A tryptophan on a surface loop is the most distinctive residue of this site on a bacterial DUF4326 domain-containing protein. Around it, loops and short stretches of helix mix prolines and aliphatic side chains with charged ones, notably arginines. The binder is a nanobody. Every structure and binding outcome described here is computed rather than measured.

Target sequence: MEPRRIQMRRSAGWRKPPEAIYVGRPTIWGNPWVVGGRAHGALGPQEAQAKYEQALTRGELRDRQGNALIDRIRELEGHDLACWCAPGQACHADVLLRYANTPR

Starting nanobody: EVQLVESGGGVVQPGGSLRLSCAASGFTFSPPVSMWYRQAAGIERELIASIPLSGDTFYVDSVKGRFTISRDNSENTMYLQMNSLRAEDTGLYYCATPYVQSEEWEDVWGQGTLVTVSS

Folding the sequences together gives this model.
């Protein structure tokens, strides 16, 4: 079954499936173009997604030790990825799904 | 420990210029993007400019053509050159950068520098 994006929910009783990986902020997989912790005010979802993809593929997104996240992308392979973005909205999780699951 | 410190704010007449600086310390690698925000009285803090490592700068429409963001990674300093200042540019200016500490993205903020544009 192909990995997919899952929307996080605040509904009572909803829980993220245990095998899905949450990739929103504040995790290392989060999108830094989500500024002030909230508003995309000046950046639309498509532009924020595009900037995320550019930074990821250029090795500019790094973990605390300085390892590029693109070099760690296979940690996400085969997992559904959870984020807060509405279905159909451009989201960095779509970028992560694509790069984590590309055949070798 | 990462810190940001703004400087360069002050009082200026309409049409004047100021250059803001944001000095960074404690970073072990360059953050992927650095940003300037401003906050007018009674309004939420708003992003006005950003500069990613690629150099593809972003500006909100209200400052395009008047403000220029730049960064000097060798000095760990980001700048905001503000020209053709208007009364509506009055506010507290913050630099901010998302950065990964303790395996989590955190927004690192400065304390702000005040810009007052008045005749």
């Amino acid at each position: 079954m192909e990995p997919r994006r899952i929307q996080m929910r605040r509904s009572a009783g909803w829980r993220k499936p245990p095998e899905a990986i949450y990739v929103g902020r504040p995790t290392i997989w989060g999108n830094p173009w989500v500024v002030g912790g909230r508003a995309h005010g000046a950046l639309g979802p498509q532009e924020a997604q595009a900037k995320y993809e550019q930074a990821l593929t250029r090795g500019e997104l790094r973990d605390r030790q300085g390892n590029a996240l693109i070099d760690r992308i296979r940690e996400l392979e085969g997992h559904d990825l959870a984020c807060w973005c509405a279905p159909g909205q451009a989201c960095h999780a779509d970028v992560l799904l694509r790069y984590a699951n590309t055949p070798r | 420990e990462v810190q940001l410190v703004e400087s360069g704010g002050g009082v200026v007449q309409p049409g004047g210029s100021l250059r803001l600086s944001c000095a960074a310390s404690g970073f072990t690698f360059s953050p992927p993007v650095s940003m300037w925000y401003r906050q007018a009285a009674g309004i939420e803090r708003e992003l006005i400019a950003s500069i990613p490592l690629s150099g593809d700068t972003f500006y909100v429409d209200s400052v395009k053509g008047r403000f220029t963001i730049s960064r000097d990674n060798s000095e760990n300093t980001m700048y905001l050159q503000m020209n053709s200042l208007r009364a509506e540019d009055t506010g507290l200016y913050y630099c901010a950068t998302p950065y990964v500490q303790s395996e989590e993205w955190e927004d690192v903020w400065g304390q702000g520098t005040l810009v007052t544009v008045s005749s």

Numbering runs sequentially along each chain and follows no antibody scheme. In the starting model, the binder's CDR1 lays Val33 against that tryptophan, target Trp33, while CDR2 reaches target Leu43, Arg58 and Glu60. CDR3 covers the target loop from Arg25 to Pro32 and extends to Arg64. This design is the first running best.

What happens when the binder takes Thr28Asp in CDR1 and Glu104Asp in CDR3? Predicted affinity is lower, and the starting design stays. Thr28 has no stable contact, whereas Glu104 rests against target Pro26. The shorter aspartate may not reach the proline, but the variant cannot be placed reliably, and either mutation could be responsible.

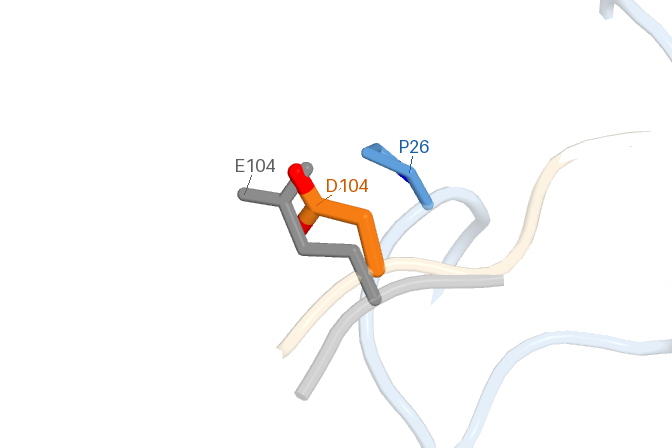
Binder Glu104Asp is shown near target Pro26, with the old side chain in gray, the new one in orange and the target in blue. Throughout, dashed lines are the polar contacts of just the one model drawn; only those that persist from model to model count as bonds in the text.

How does Pro52Trp in CDR2 fare? It is far superior by the score and becomes the running best. The proline only grazes target Trp33, while the tryptophan packs against target Trp33, Leu43 and Lys51, probably covering nonpolar surface that was left bare. Elsewhere, binder Pro32 meets target Trp33 and binder Asp56 gains a salt bridge to target Lys51, although binder Phe58 leaves Leu43.

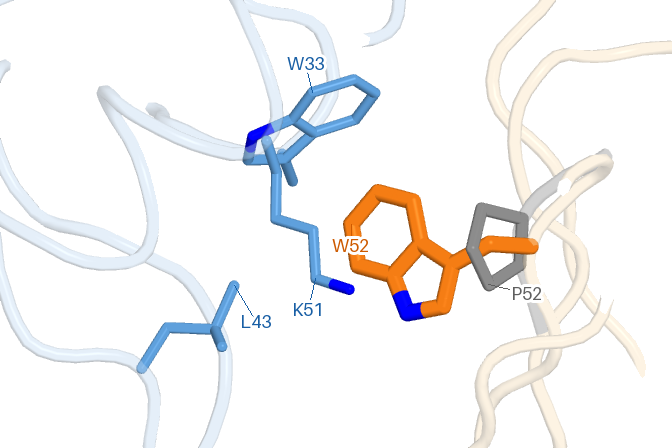
Binder Pro52Trp is shown with target Trp33, Leu43 and Lys51.

What follows from Ser54Arg in CDR2 together with Ser102Gly in CDR3? The pair underperforms badly in silico and is dropped. Ser54 lightly brushes target Arg58 and Glu60, and Ser102 brushes target Arg64. An arginine might be repelled by Arg58, or a glycine might loosen CDR3, but no dependable model of the complex emerges to support either idea.

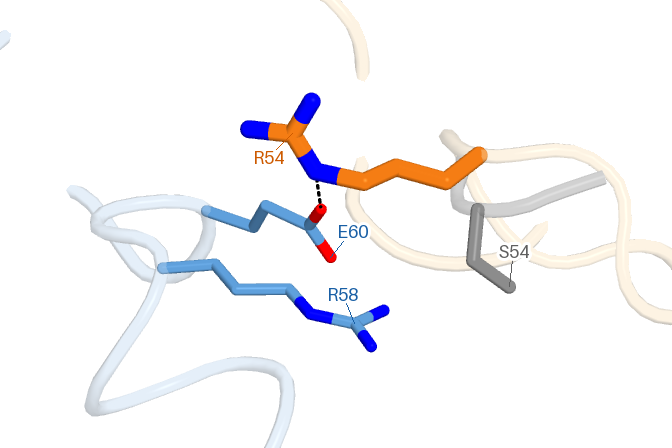
Binder Ser54Arg appears beside target Arg58 and Glu60.

What is the effect of Trp105Ile in CDR3? Predicted affinity is much lower, and the binder's placement becomes uncertain. Trp105 lies against target Ile28, Gly30, Pro32 and Leu61, hydrogen-bonds to the backbone of Ile28 and Gly30, and pairs its own backbone with target Pro26. Isoleucine is hydrophobic too, but lacks the broad ring and side-chain donor that this hollow appears to need.

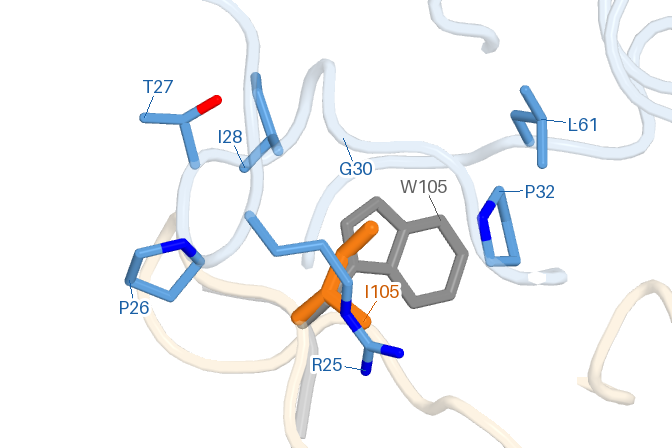
Binder Trp105Ile is drawn among target Pro26, Ile28, Gly30, Pro32 and Leu61.

How does the design respond to Asp107Ser, also in CDR3? By the score it is far inferior, so the aspartate stays. Asp107 forms a salt bridge with target Arg25, which a neutral serine cannot supply. Losing that charge pair is the likely cause, though the variant's own contacts are unresolved.

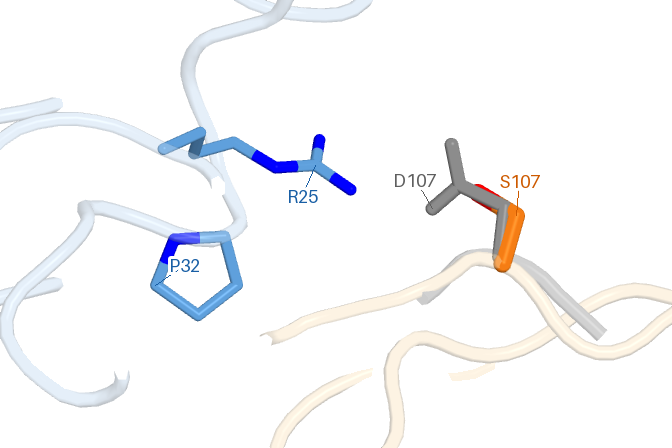
Binder Asp107Ser is shown with target Arg25 and Pro32.

What comes of combining Ser34Met in CDR1 with Ser102Arg in CDR3? This variant outperforms the running best in silico, and both mutations carry forward. Position 34 has no lasting target contact before or after, Arg102 skims target Arg64 just as the serine does, and framework Leu47 loses its contact with target Gly41. These contacts do not explain the gain.

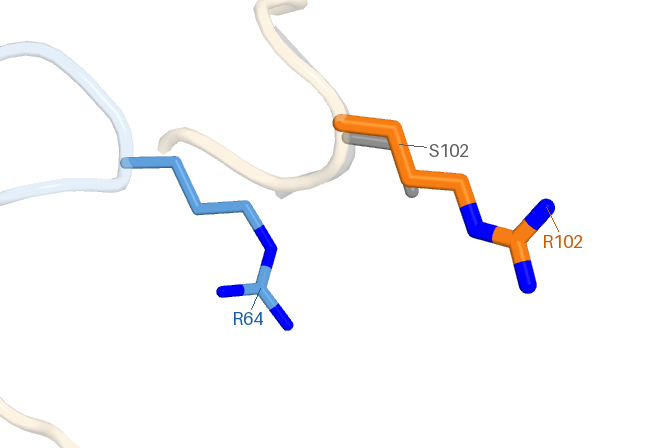
Binder Ser102Arg appears next to target Arg64.

Where does a variant with Phe29Ser in CDR1 and Asp107Glu in CDR3 rank? It is far inferior by the score, with no trustworthy binding geometry, and is set aside. In the running best, Phe29 leans on target Arg62, and Asp107 forms salt bridges with target Arg25 and Arg38. Serine removes a ring, while glutamate holds the same charge farther out. This pair alone cannot separate their effects.

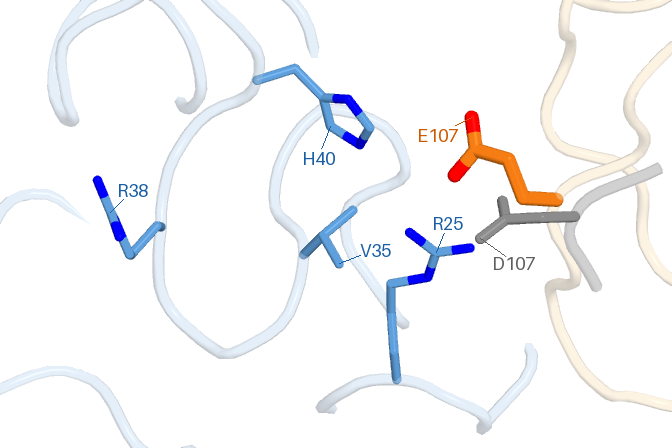
Binder Asp107Glu is drawn with target Arg25, Val35, Arg38 and His40.

What if Arg102Ser restores the original CDR3 residue? Predicted affinity is essentially unchanged, and the running best keeps Arg102. Either side chain makes only glancing contact with target Arg64, and binder Leu47 now meets target His40. Since this variant still carries Met34, the earlier gain probably comes from Ser34Met, perhaps through packing within the nanobody.

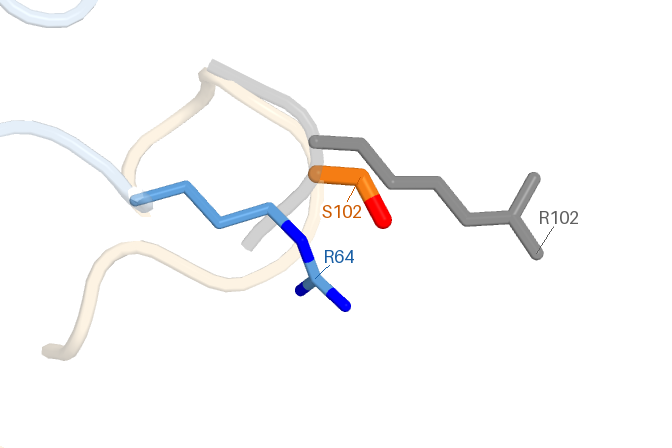
Binder Arg102Ser is shown beside target Arg64.

How does Trp105Asn compare with the running best? It underperforms by a wide margin in silico and yields no reliable arrangement on the target. Asparagine can form hydrogen bonds, but is too small to span target Ile28, Pro32 and Leu61 as tryptophan does. Taken with the isoleucine result, this suggests that neither polarity nor hydrophobicity alone is enough here.

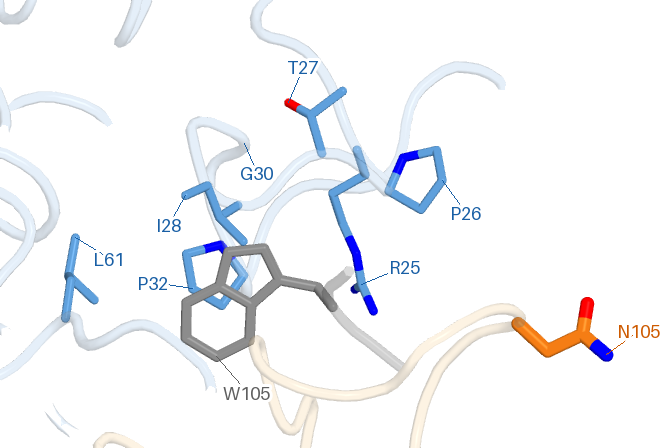
Binder Trp105Asn, laid onto the earlier design's pose, is shown with target Pro26, Ile28, Gly30, Pro32 and Leu61.

What does Glu103Leu do in CDR3? It leaves predicted affinity far lower and is not kept. Glu103 sits close to the like charge of target Asp63 but also forms a salt bridge with target Arg72. Leucine would remove both interactions, so the attraction may outweigh the repulsion, although the new model is too uncertain to confirm this.

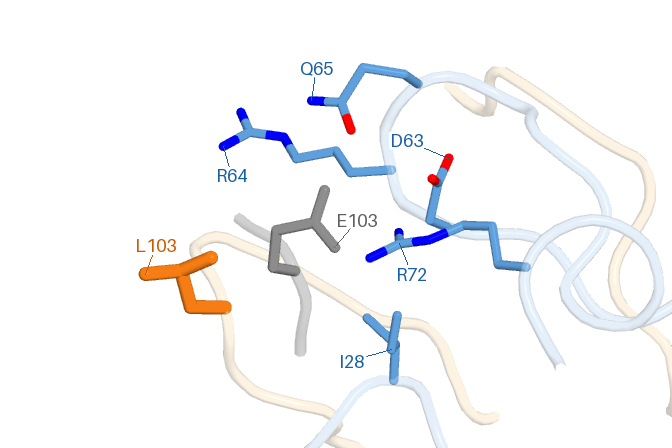
Binder Glu103Leu appears with target Ile28, Asp63, Arg64 and Arg72.

What results from Trp52Tyr in CDR2? The two designs are about level by the score, and Trp52 remains. Tyrosine preserves the packing against target Trp33 and Lys51, and trades target Leu43 for His40, to which it also hydrogen-bonds. Either aromatic ring seems able to cover this patch.

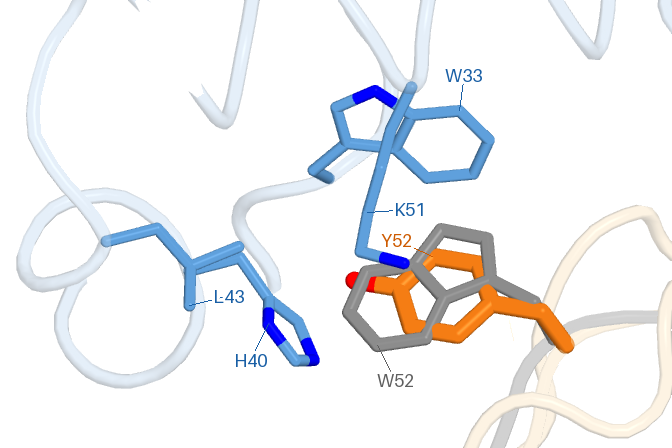
Binder Trp52Tyr is drawn with target Trp33, His40, Leu43 and Lys51.

How does Val100Leu in CDR3 turn out? It is inferior by the score, so valine is retained. Valine contacts target Asp63 and Arg64, whereas leucine contacts target Ile28 and Asp63, and binder Glu103 gains a backbone hydrogen bond with Ile28. The longer side chain may fit less comfortably, but this exchange of contacts does not clearly account for the loss.

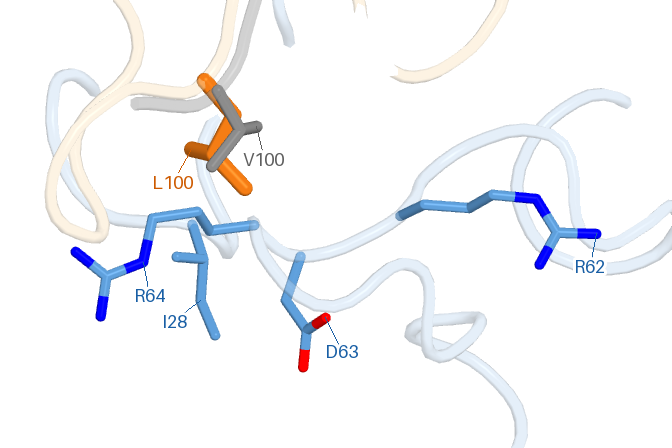
Binder Val100Leu is shown among target Ile28, Arg62, Asp63 and Arg64.

What does Phe29Ser do on its own? Predicted affinity is higher, making this the running best. Serine still touches target Arg62, while binder Thr28 gains a hydrogen bond to the backbone of target Arg64, and binder Met35 and Leu47 settle against target His40. A smaller residue may let CDR1 seat more closely. The result also points to Asp107Glu as the harmful member of the earlier pair.

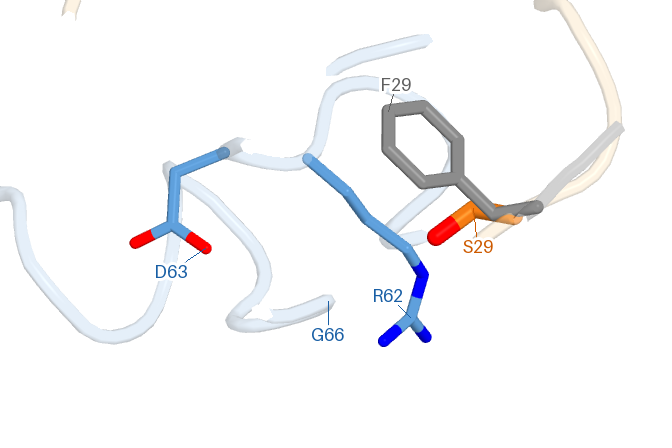
Binder Phe29Ser appears with target Arg62, Asp63 and Gly66.

How do Met35Leu in CDR1 and Glu104Val in CDR3 perform together? They underperform severely in silico, and neither is kept. Position 35 still meets target His40 and position 104 still meets target Pro26, but binder Ser29 loses touch with target Arg62. So modest a change hardly explains so large a drop, and neither mutation can be singled out.

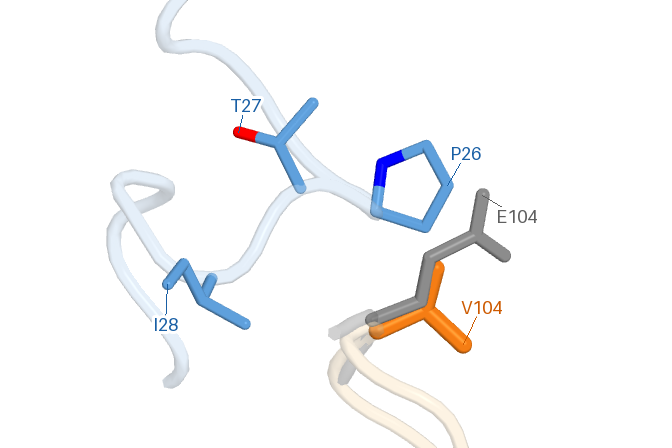
Binder Glu104Val is drawn beside target Pro26, Thr27 and Ile28.

What happens when Trp52Asp puts a charge into CDR2? The variant has lower predicted affinity, and tryptophan stays. Aspartate touches and hydrogen-bonds to target Trp33 and forms a salt bridge with target Lys51, but gives up target Leu43. The polar interactions appear to repay only part of what the large ring provides.

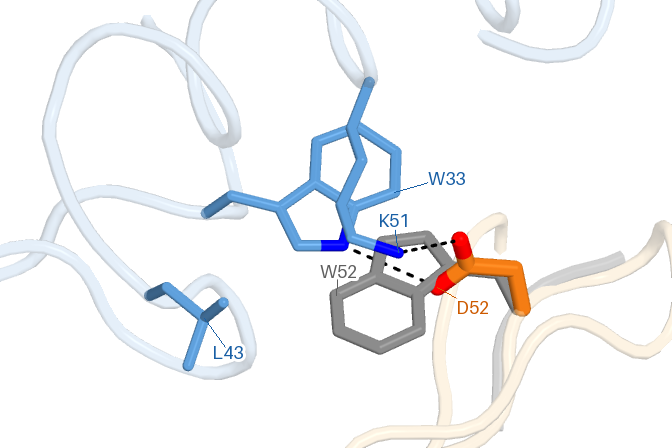
Binder Trp52Asp is shown with target Trp33, Leu43 and Lys51.

Where do Ser29Leu in CDR1 and Phe58Tyr in CDR2 leave the design? It is far inferior by the score, and both are discarded. Beforehand, Ser29 contacts target Arg62 and Phe58 lies on target Gly41; afterward, the interface cannot be modelled with confidence. Renewed bulk at position 29 or an added hydroxyl near the target backbone could each be at fault.

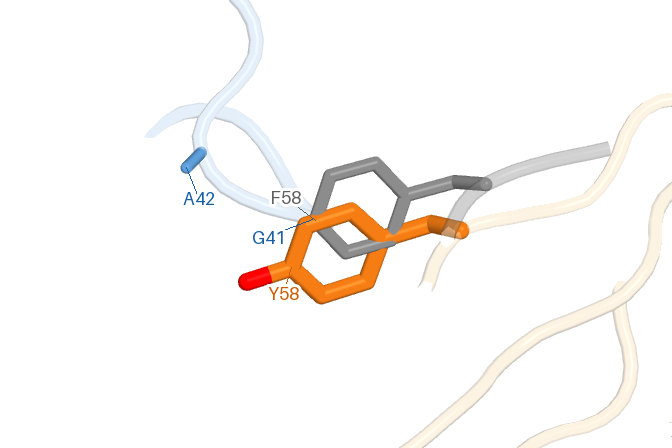
Binder Phe58Tyr appears beside target Gly41 and Ala42.

How does an aliphatic side chain fare in Trp52Leu? Predicted affinity is far lower, with no well-defined bound position. Leucine presumably cannot reproduce the flat face that tryptophan offers target Trp33, Leu43 and Lys51, and it has none of aspartate's polar compensation. Hydrophobicity alone does not seem to satisfy this patch.

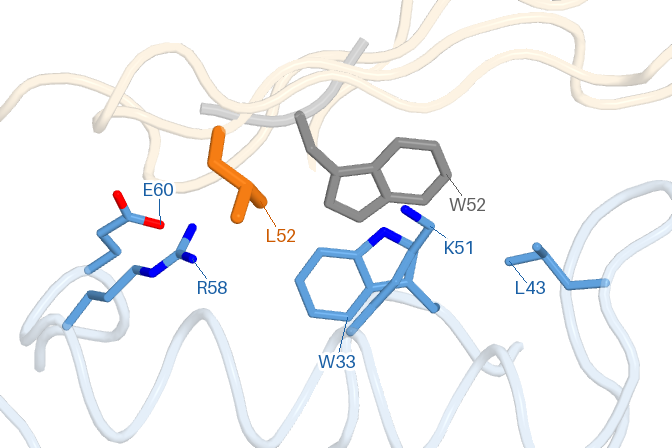
Binder Trp52Leu is drawn with target Trp33, Leu43, Lys51, Arg58 and Glu60.

What about Leu53Tyr, one position along in CDR2? In silico it greatly underperforms the running best, which keeps its leucine. Both side chains rest against target Glu60, but the variant loses the contact between binder Ser29 and target Arg62. The larger ring may disturb the neighbouring CDR1, though the contacts leave the size of the loss unexplained.

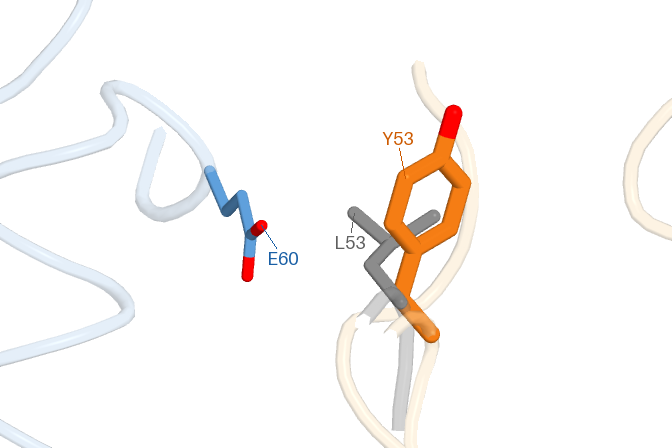
Binder Leu53Tyr is shown next to target Glu60.

What is the consequence of Tyr99Trp in CDR3? The variant is inferior by the score and is not adopted. Tyrosine lies against target Arg64, whereas tryptophan finds no consistent partner. Binder Val100 picks up Arg64, but binder Thr28, Ser29 and Glu103 lose their respective contacts with target Arg64, Arg62 and Ile28. The bigger ring may shift both CDR1 and CDR3.

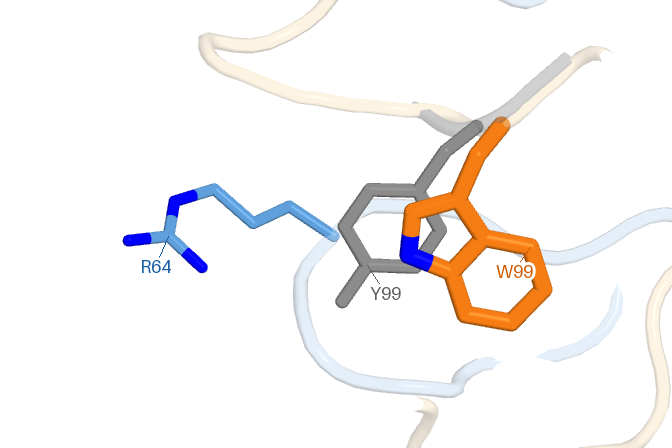
Binder Tyr99Trp appears with target Arg64.

The best design overall carries Phe29Ser, Ser34Met, Pro52Trp and Ser102Arg. Its predicted affinity is far higher than that of the start, and its interface is modelled with confidence.

Final nanobody: EVQLVESGGGVVQPGGSLRLSCAASGFTSSPPVMMWYRQAAGIERELIASIWLSGDTFYVDSVKGRFTISRDNSENTMYLQMNSLRAEDTGLYYCATPYVQREEWEDVWGQGTLVTVSS

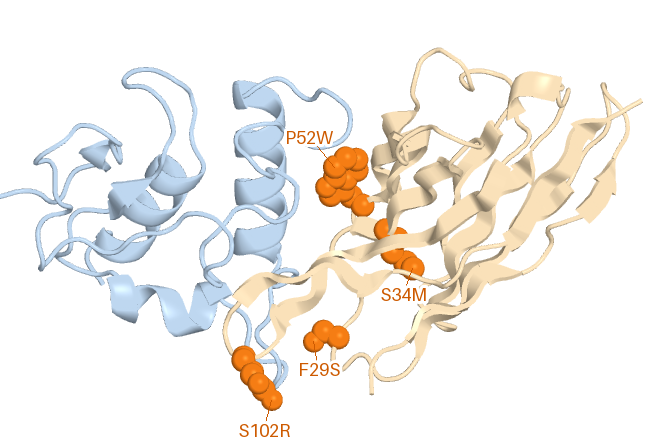
The whole final complex is shown with the target in pale blue, the binder in pale orange and the side chains that differ from the start as orange spheres.

Against this target, the predictions favor a binder anchored by aromatic residues in CDR2 and CDR3. Position 52 does best with tryptophan or tyrosine against target Trp33 and Lys51. Position 105 calls for tryptophan, which combines packing against target Ile28, Pro32 and Leu61 with hydrogen bonds to the loop backbone. Around it, the models favor acids facing target arginines: Glu103 for Arg72 and Asp107 for Arg25, where side-chain length appears to matter as well as charge.

In CDR1, the predictions prefer a small serine at position 29 and, by inference, methionine at 34, while CDR3 position 102 accepts serine or arginine. They disfavor aliphatic substitutes for either aromatic anchor, neutral residues in place of the paired acids, and the bulkier side chains tried in place of binder Leu53, Tyr99 and Val100.